The target is a bacterial FkbM family methyltransferase.

Target sequence: MSLRKLIEQLTGTRIYRSLPRGIDFAQDIANSLPTYRTDIVFDIGANVGQSSRLYLVKFPNAHIYCFEPVSDTFRRLQDKLQSNERVDCYRLAFGSSKSTGRMVLQGSSNKMFFLLDPSKESPANNNVPTESVDIVTVDGFCHTNGIDRINFLKIDTEGGDLDVLKGAVNMLAEQKIDFVQVEAGMNPSNRRHVPLESLKEFLESQRYFLFGIYEQVNEWPTRAPHLRRTNPVFVSQTLIERNRMSTDSNA

Starting minibinder sequence: GIKIFVDKHKSGTIVIIIDFYDDDGRLTLTILIRLKPDGTIFIDLLFKDKDDNVVNRIYIRKPGENR

Folding the sequences together gives this model.
């Protein structure tokens, strides 16, 4: 019996050099595209930087652009990540067009933050604390900052994901974003997230195809057996074609 | 030196990152622990050389309990 098998038996574990597909998207990318490098990552809706901290580990060559519109959350993001030379932090929201919006401030440790829709304002909403935020598009930000390509675009905007994608339509049409990860609502009772079918239809219209479905979350708190939310990853057609040429070489 | 980070993700996964630095301040090892809501545990051991290249990886998975 090998030492590995003994450890596995004693601890109830499995030891791998590579996890099965569908568990870790960074590993799945590396396995499918062995020479591919993730150099530029956008973390839209970065919050306090928990995802970007993980991306620094998973994508060791990447420069991470973090975007968080809520000023208190943004300050905590900067405190955690600003000293890392591979991270730039911006207090910006993303949408389908350049504008200025209002973020609702719900004072608690589990604050709920979202952009206000001015067309649905009510007197009760006028008493809720808000702050202004600049809204940009992915296309506009990349043009202004001389960013020609995004390797991994993470979008987590609590229901604004389709608008962010519409603001990236030129980058998407030109196939200058290699991977896109979104948060998808998986059933009609989830009204917080954009439905999977809407995100999938839009991305496929731009020649992006489902790479994998990650972070499956069931209906909670009832422990129901059906899905509430997933984080699907889509890949560009151009990258699919590049991979086909590489595997056909028999190298 | 050692730096430890703990984050909770929206999925309910708890991520623990343990970074080990040599005397020159270079990262030599990262232990990445992911505690999934279903009880599954992933542990990644990432060994790095002086140029921050990952030179070896070991993944350890403990399956969660099904209910």
């Amino acid at each position: 019996m090998s030492l590995r098998k003994l450890i596995e038996q004693l601890t109830g574990t499995r030891i791998y050099r590579s996890l099965p597909r569908g568990i870790d998207f960074a590993q799945d990318i590396a396995n499918s595209l062995p020479t591919y490098r993730t150099d530029i990552v956008f973390d839209i809706g970065a919050n306090v930087g928990q995802s970007s901290r993980l991306y620094l580990v998973k994508f060791p060559n990447a420069h991470i652009y973090c975007f968080e519109p809520v000023s208190d959350t943004f300050r905590r993001l900067q405190d955690k990540l600003q000293s890392n030379e591979r991270v730039d932090c911006y207090r910006l929201a993303f949408g389908s067009s350049k504008s200025t919006g209002r973020m609702v401030l719900q004072g608690s440790s589990n604050k709920m933050f979202f952009l206000l829709d001015p067309s649905k304002e009510s007197p009760a909403n006028n008493n809720v604390p808000t702050e202004s935020v600049d809204i940009v598009t992915v296309d506009g930000f990349c043009h202004t900052n001389g960013i020609d390509r995004i390797n991994f675009l993470k979008i987590d905007t609590e229901g604004g994901d389709l608008d962010v994608l519409k603001g990236a339509v030129n980058m998407l049409a030109e196939q200058k974003i290699d991977f896109v990860q979104v948060e998808a609502g998986m059933n009609p009772s989830n009204r917080r997230h954009v439905p999977l079918e809407s995100l999938k239809e839009f991305l496929e219209s731009q020649r992006y195809f489902l790479f994998g479905i990650y972070e499956q979350v069931n209906e909670w708190p009832t422990r129901a057996p059906h899905l509430r939310r997933t984080n699907p990853v889509f890949v560009s057609q151009t990258l699919i074609e590049r991979n086909r040429m590489s595997t056909d070489s028999n190298a | 030196g050692i730096k430890i980070f703990v984050d909770k993700h929206k999925s309910g996964t708890i991520v623990i990152i343990i970074d080990f630095y040599d005397d020159d301040g270079r990262l030599t090892l990262t232990i990445l622990i992911r505690l999934k809501p279903d009880g599954t545990i992933f542990i990644d051991l990432l060994f790095k050389d002086k140029d921050d290249n990952v030179v070896n990886r070991i993944y350890i998975r403990k399956p969660g309990e099904n209910r």

All structures and binding outcomes here are computed, and none has been measured.

The prediction for I17Q puts its effect on binding down as unfavorable. In the starting design, Ile17 sits on the binder's second strand and rests against Arg53 and Val57, both in a helix of the target. The mutant cannot be placed on the target with confidence, so the contacts of Gln17 are unknown. A plausible reading is that a polar amide is a poor substitute for a hydrocarbon side chain next to a valine and the aliphatic stem of an arginine. Ile17 stays.

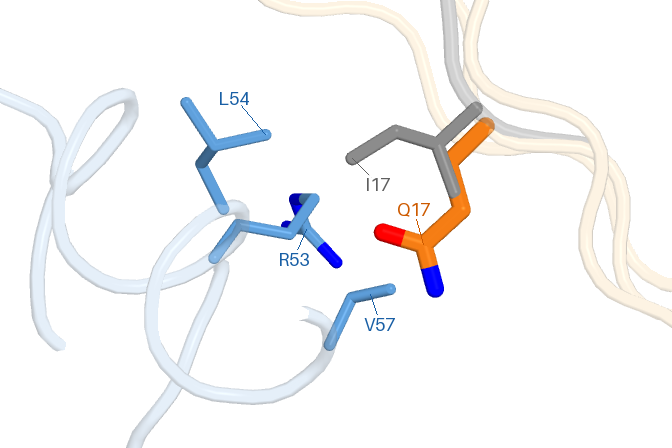
The I17Q swap, with the old side chain in gray, the new one in orange, and target residues Arg53, Leu54 and Val57 in blue. Throughout, dashed lines are the polar contacts of just the one model drawn; the text follows the consensus of the predictions, so the two can differ.

The predicted effect of S11H is that binding gets much weaker than in the starting design. Ser11 lies in a binder loop and hydrogen bonds to the target's Glu215. With histidine there, no reliable bound arrangement emerges. The ring may be too bulky for a spot that suits a small hydroxyl group, although there are no new contacts to check that idea against. The swap is dropped.

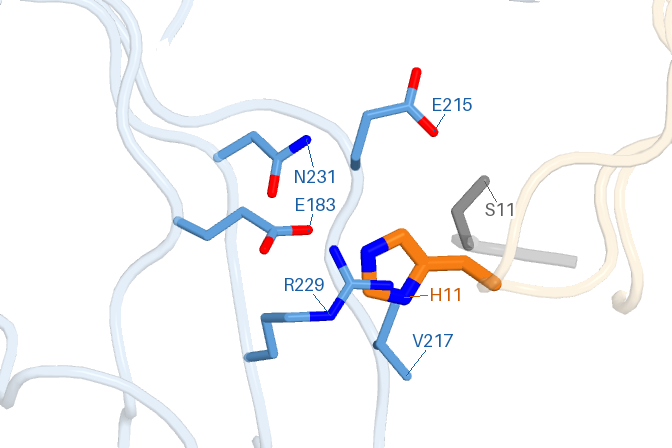
The S11H mutant laid onto the earlier design's pose, near target residues Glu183, Glu215, Val217, Arg229 and Asn231.

Once R61I is in the sequence, affinity is expected to be higher. Arg61, on the binder's fifth strand, makes a main-chain hydrogen bond with the backbone of the target's Arg14 and lies against its Tyr16. Ile61 keeps both contacts and also reaches the target's Leu19. Elsewhere, the salt bridge to target Asp24 passes from binder Arg34 to Arg57, and binder Phe42 loses touch with Leu19. Isoleucine probably helps because it favors a strand conformation, adds nonpolar contact and takes a positive charge away from the neighborhood of Arg14. This mutant becomes the best design so far.

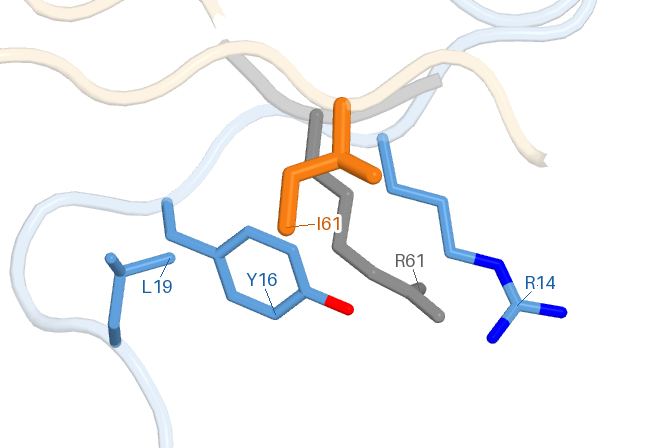
The R61I swap beside Arg14, Tyr16 and Leu19 of the target.

F42I seems to enhance modelled affinity further. Phe42, on the binder's fourth strand, leans on Ile23 in a target loop, whereas the smaller Ile42 only grazes it. The salt bridge with target Asp24 also moves back from binder Arg57 to Arg34. Less direct contact does not obviously explain a gain, though a β-branched residue may sit more comfortably in this strand. F42I is carried forward along with R61I.

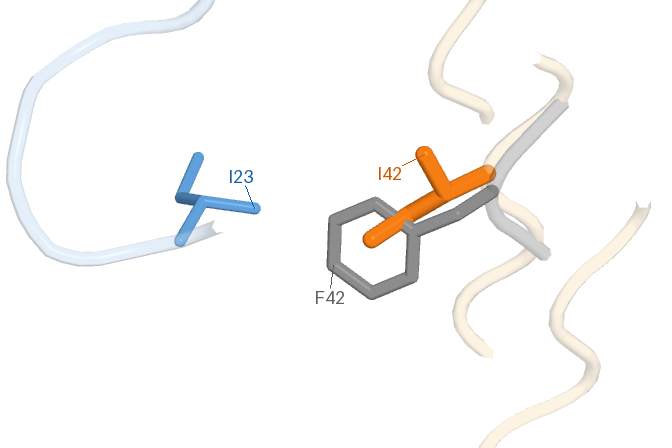
The F42I swap next to the target's Ile23.

For the F5N mutant, computed affinity stays about level with the best design so far. Phe5, on the binder's first strand, lies against the target's Arg53. Asn5 remains in contact with that arginine and adds a hydrogen bond to it. The polar interaction may roughly make up for the lost aromatic surface, since arginine can engage either kind of partner. With no clear advantage to asparagine, Phe5 is retained.

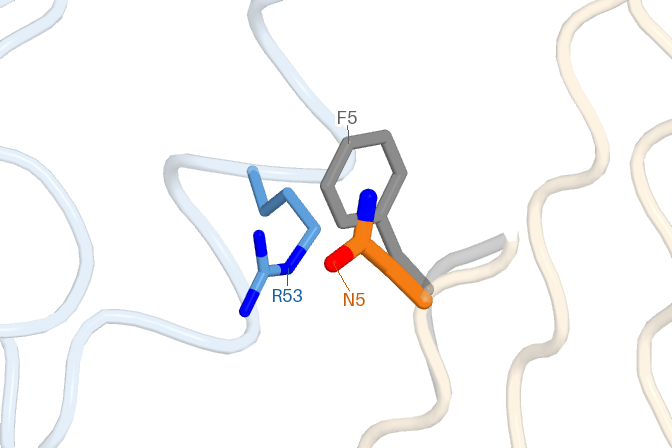
The F5N swap with target residue Arg53.

H9I comes out as strongly unfavorable for predicted binding. His9, on the binder's first strand, sits against Gln50 in a target helix. Ile9 does the same, and binder Ser11 even recovers its hydrogen bond to target Glu215, which the best design so far lacks. The contacts therefore do not account for so large a drop. Histidine's flat shape or its polarity may matter in ways that a branched hydrocarbon cannot reproduce, and His9 stays.

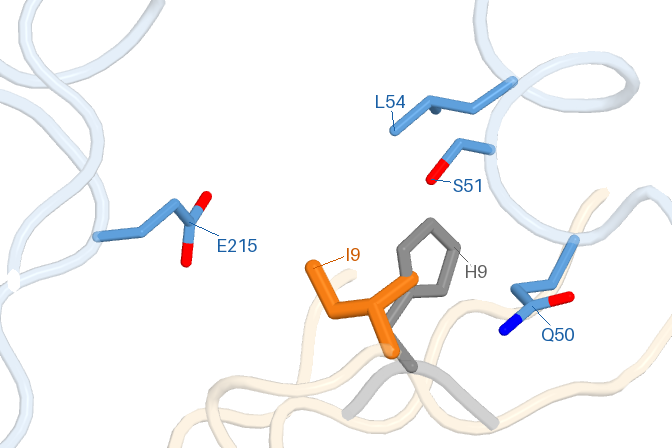
The H9I swap among target residues Gln50, Ser51, Leu54 and Glu215.

The expected effect of K10R is that binding gets neither stronger nor weaker. From a binder loop, Lys10 forms salt bridges with an acidic cluster on the target made up of Asp156, Glu158 and Glu183. Arg10 keeps the bridges to Asp156 and Glu158 and presses against Glu158, but it gives up Glu183 and comes near the like charge of the target's Lys111. These gains and losses may cancel. The design keeps Lys10.

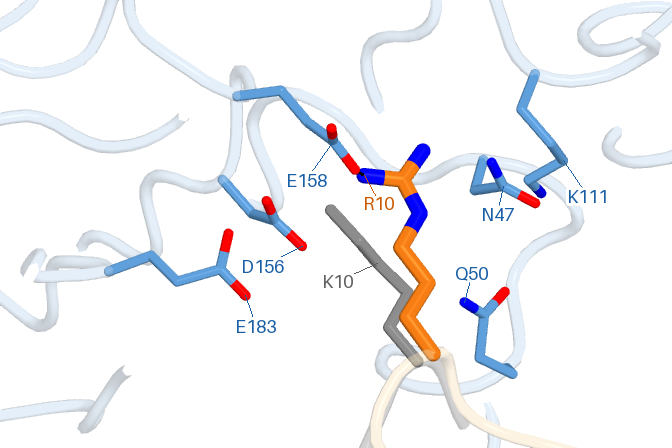
The K10R swap with the target's Lys111, Asp156, Glu158 and Glu183.

With R57P in the sequence, computed affinity is higher. Position 57 is in a binder loop just before the fifth strand, and arginine and proline alike only brush the target's Tyr16 and Arg17. The one change elsewhere is that binder Ile60 stops resting on target Ile15, so no new contact explains the gain. Proline may stiffen the approach to the strand, and removing a positive charge near Arg17 could also help. R57P joins R61I and F42I in the best design so far.

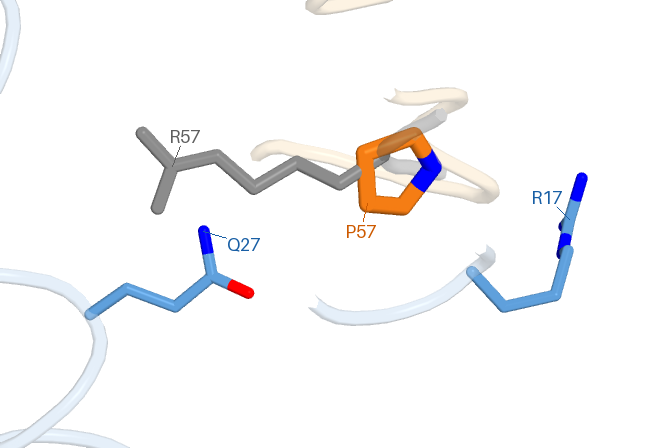
The R57P swap near Arg17 and Gln27 of the target.

P63K appears to leave predicted affinity intact. Pro63, in the binder loop after the fifth strand, makes only glancing contact with the target's Gly12, and Lys63 finds no consistent partner on the target. There is presumably little to lose at this position, and the added charge has nothing to pair with. The swap is not kept.

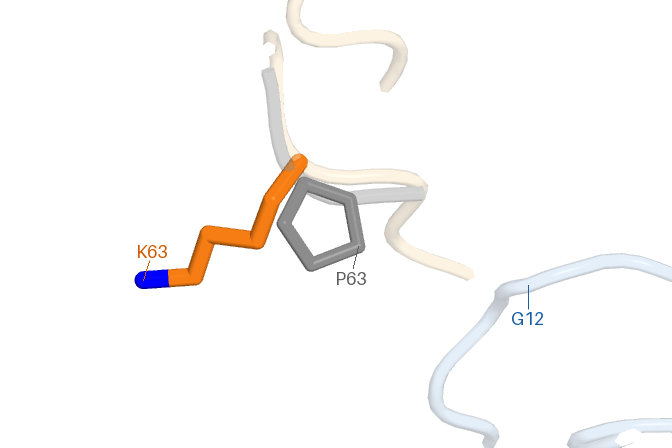
The P63K swap beside target residue Gly12.

For the L32I mutant, modelled affinity holds level relative to the best design so far. Leu32, on the binder's third strand, contacts Leu54 in a target helix. Ile32 touches both Leu54 and the nearby Val57, and binder Ile17 now reaches Leu54 too. The two side chains are equal in size and similarly nonpolar, so the added contacts may amount to a reshuffling of much the same hydrophobic surface. Leu32 remains.

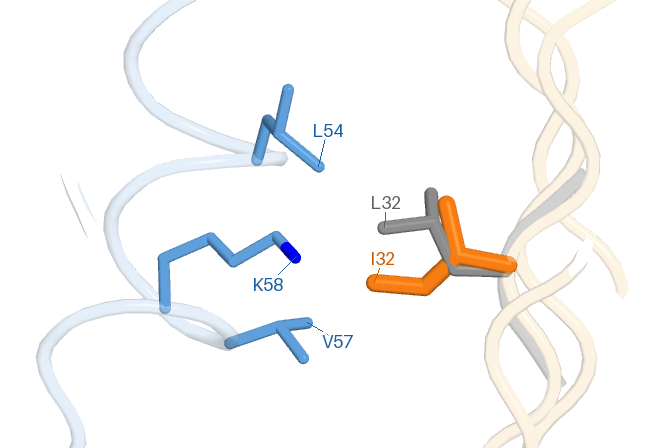
The L32I swap facing the target's Leu54, Val57 and Lys58.

The computed effect of L32F on binding is unfavorable. Where binder Leu32 meets only Leu54 on the target, Phe32 spreads across Leu54, Val57 and Lys58. Other contacts appear as well: binder Lys10 settles against target Asp156, binder Ser11 hydrogen bonds to target Glu215, and binder Ile42 meets target Leu19. A wider set of contacts need not mean a better fit. Since leucine and isoleucine perform alike, the larger, rigid ring may crowd the space between strand and helix. The design again keeps Leu32.

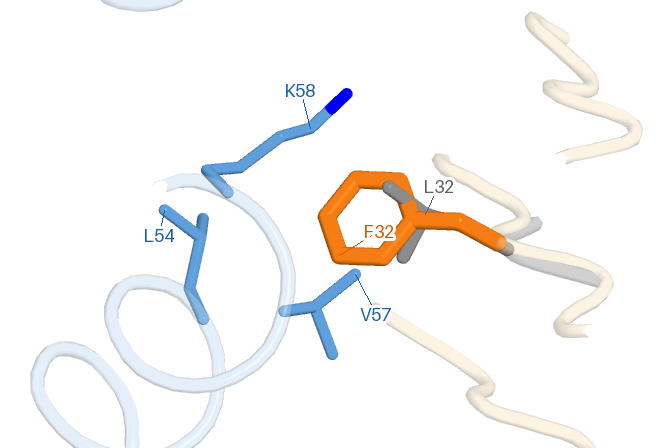
The L32F swap with Leu54, Val57 and Lys58 of the target.

K8T is predicted to make binding neither stronger nor weaker. Lys8 is on the binder's first strand and scarcely reaches the target's Gln50, and the same is true of Thr8. Although its neighbors Asp7 and His9 both engage the target, this side chain apparently contributes little, so losing its length and charge makes no clear difference. Lys8 is left in place.

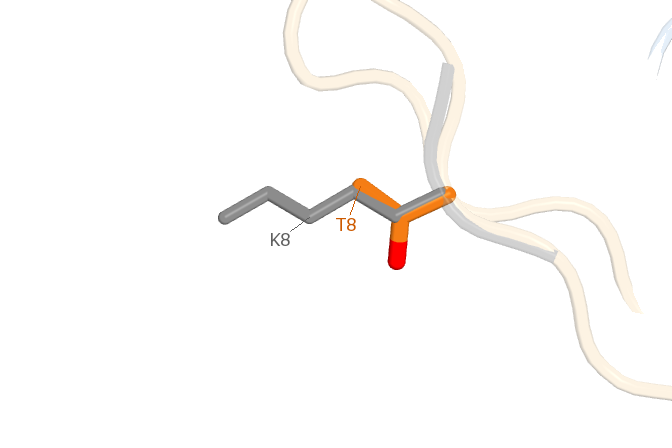
The K8T swap, with no target residue close enough to be drawn.

Once I58V is made, expected affinity is essentially unchanged. Ile58, on the binder's fifth strand, skims the target's Ile15, Tyr16 and Arg17, as does Val58. Valine is one carbon smaller but shares the β-branching that suits a strand, and the missing carbon probably buries little target surface. The best design so far keeps Ile58.

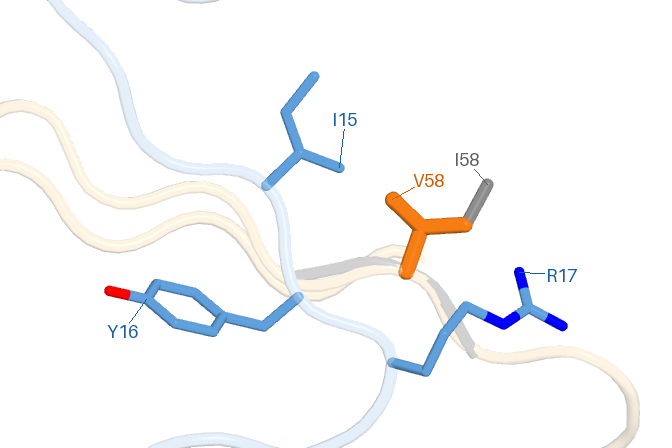
The I58V swap alongside target residues Ile15, Tyr16 and Arg17.

K10R, now made in the design that carries Pro57, seems to leave computed affinity intact. As before, binder Arg10 bridges to the target's Asp156 and Glu158 and lies against Glu158, while losing the bridge that lysine makes to Glu183. This time binder Lys36 also gains a salt bridge with target Glu215. Both K10R mutants suggest that the acidic cluster accepts either positive side chain, and Lys10 stays.

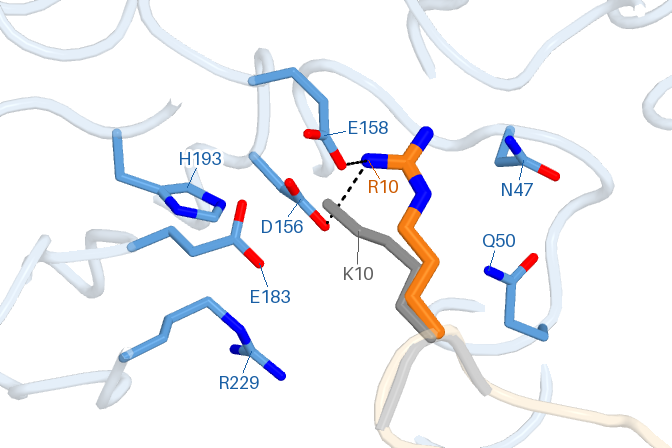
The K10R swap amid the target's Asp156, Glu158, Glu183, His193 and Arg229.

For the I42Q mutant, predicted affinity falls relative to the best design so far. On the binder's fourth strand, Ile42 and Gln42 are both in only faint contact with the target's Leu19 and Ile23, and the mutant restores the contact between binder Ile60 and target Ile15. None of that explains the loss directly. Isoleucine outranks both phenylalanine and glutamine here, which suggests a preference for a compact, nonpolar, β-branched residue near this hydrophobic part of the target loop. Ile42 is retained.

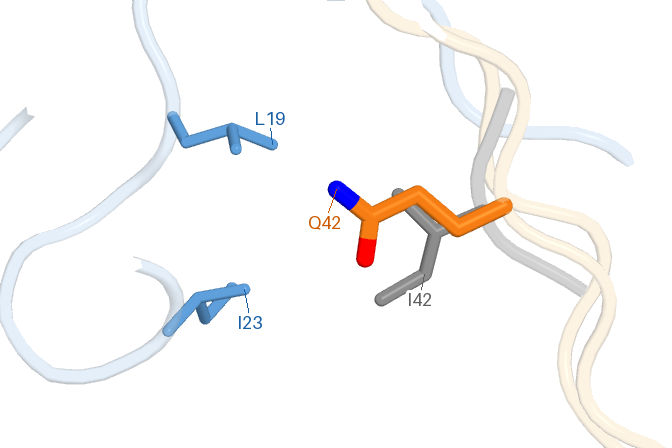
The I42Q swap near target residues Leu19 and Ile23.

P63E registers no appreciable effect on modelled binding. The light touch between binder Pro63 and target Gly12 disappears, and Glu63 makes no lasting contact in its place. With proline, lysine and glutamate all ranking alike, this loop position looks peripheral to the interface and indifferent to charge. Pro63 stays.

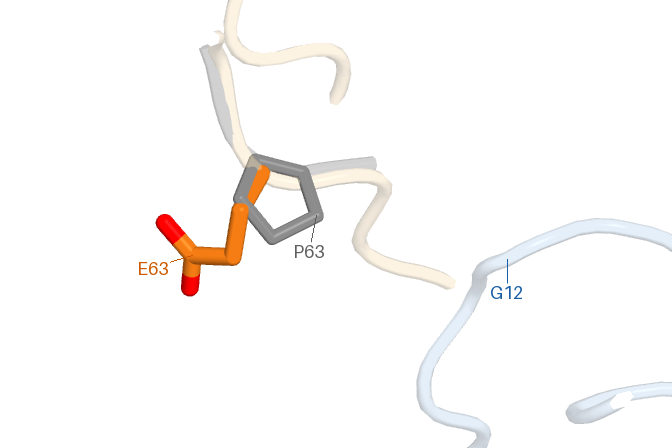
The P63E swap next to the target's Gly12.

The predicted result of Y59F is that binding gets neither tighter nor looser. Tyr59, on the binder's fifth strand, pairs its backbone with that of the target's Tyr16 and nestles among target residues Tyr16, Arg17, Ser18, Leu19 and Gln27. It also hydrogen bonds to Gln27. Phe59 keeps everything except that last bond, which implies that the hydroxyl group is dispensable while the ring and backbone contacts remain. The swap is not adopted.

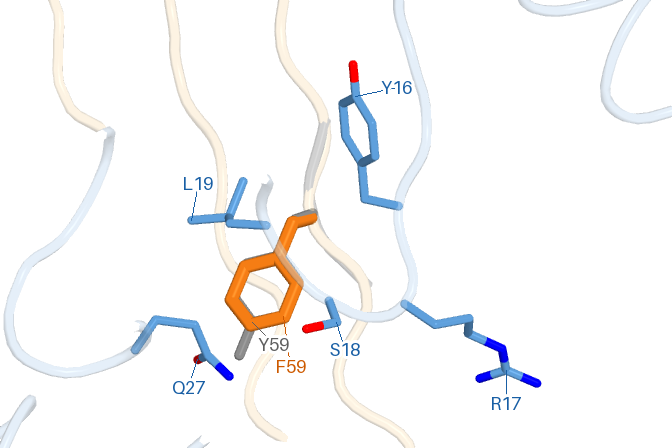
The Y59F swap with Tyr16, Arg17, Ser18, Leu19 and Gln27 of the target.

With K62R in place, affinity is expected to be about the same. Lys62, on the binder's fifth strand, lies along the target's Thr13 and hydrogen bonds to the backbone of its Thr11. Arg62 keeps the Thr13 contact but loses the hydrogen bond. A bond made by a flexible side chain in competition with water is often worth little, which may be the case here. Lys62 remains.

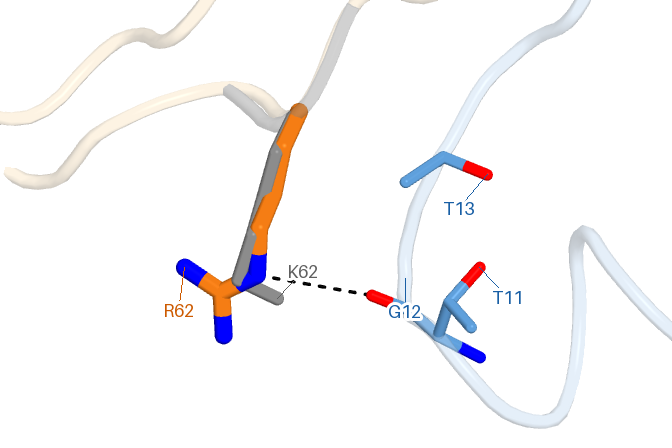
The K62R swap beside target residues Thr11, Gly12 and Thr13.

The best design overall carries F42I, R57P and R61I. It ranks far above the starting design in predicted binding, and its interface is modelled with confidence.

Final sequence: GIKIFVDKHKSGTIVIIIDFYDDDGRLTLTILIRLKPDGTIIIDLLFKDKDDNVVNPIYIIKPGENR

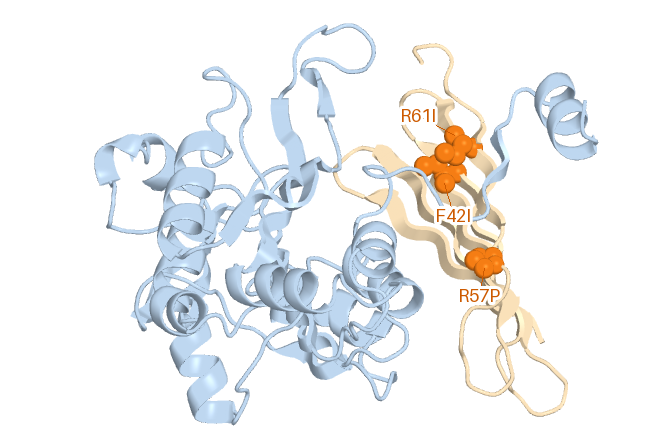
The whole final complex, with the target in pale blue, the binder in pale orange, and the side chains changed by F42I, R57P and R61I as orange spheres.

The predictions favor a binder whose fifth strand pairs with the target's backbone at Arg14 and Tyr16. That strand does well with an aromatic ring at position 59, either tyrosine or phenylalanine, and with isoleucine in place of arginine at 61, against the target's Tyr16 and Leu19. Proline at binder position 57 and isoleucine at 42 are also preferred, perhaps for their effect on the binder's shape, since neither makes much contact.

Against the target's helical surface from Gln50 to Val57, the predictions favor histidine at binder position 9, isoleucine at 17, and leucine or isoleucine at 32. Position 5 accepts phenylalanine or asparagine beside the target's Arg53. Binder Asp7 forms salt bridges with target Arg53 and Lys80, and binder Arg34 with target Asp24, though no mutant tests either. In the loop after the binder's first strand, lysine or arginine at 10 suits the target's acidic cluster around Asp156 and Glu158, and serine is preferred at 11. The swaps tried at binder positions 8, 58, 62 and 63 make little difference. The changes to avoid are glutamine at 17 or 42, phenylalanine at 32 and, above all, isoleucine at 9 or histidine at 11, which bring the largest losses in predicted binding.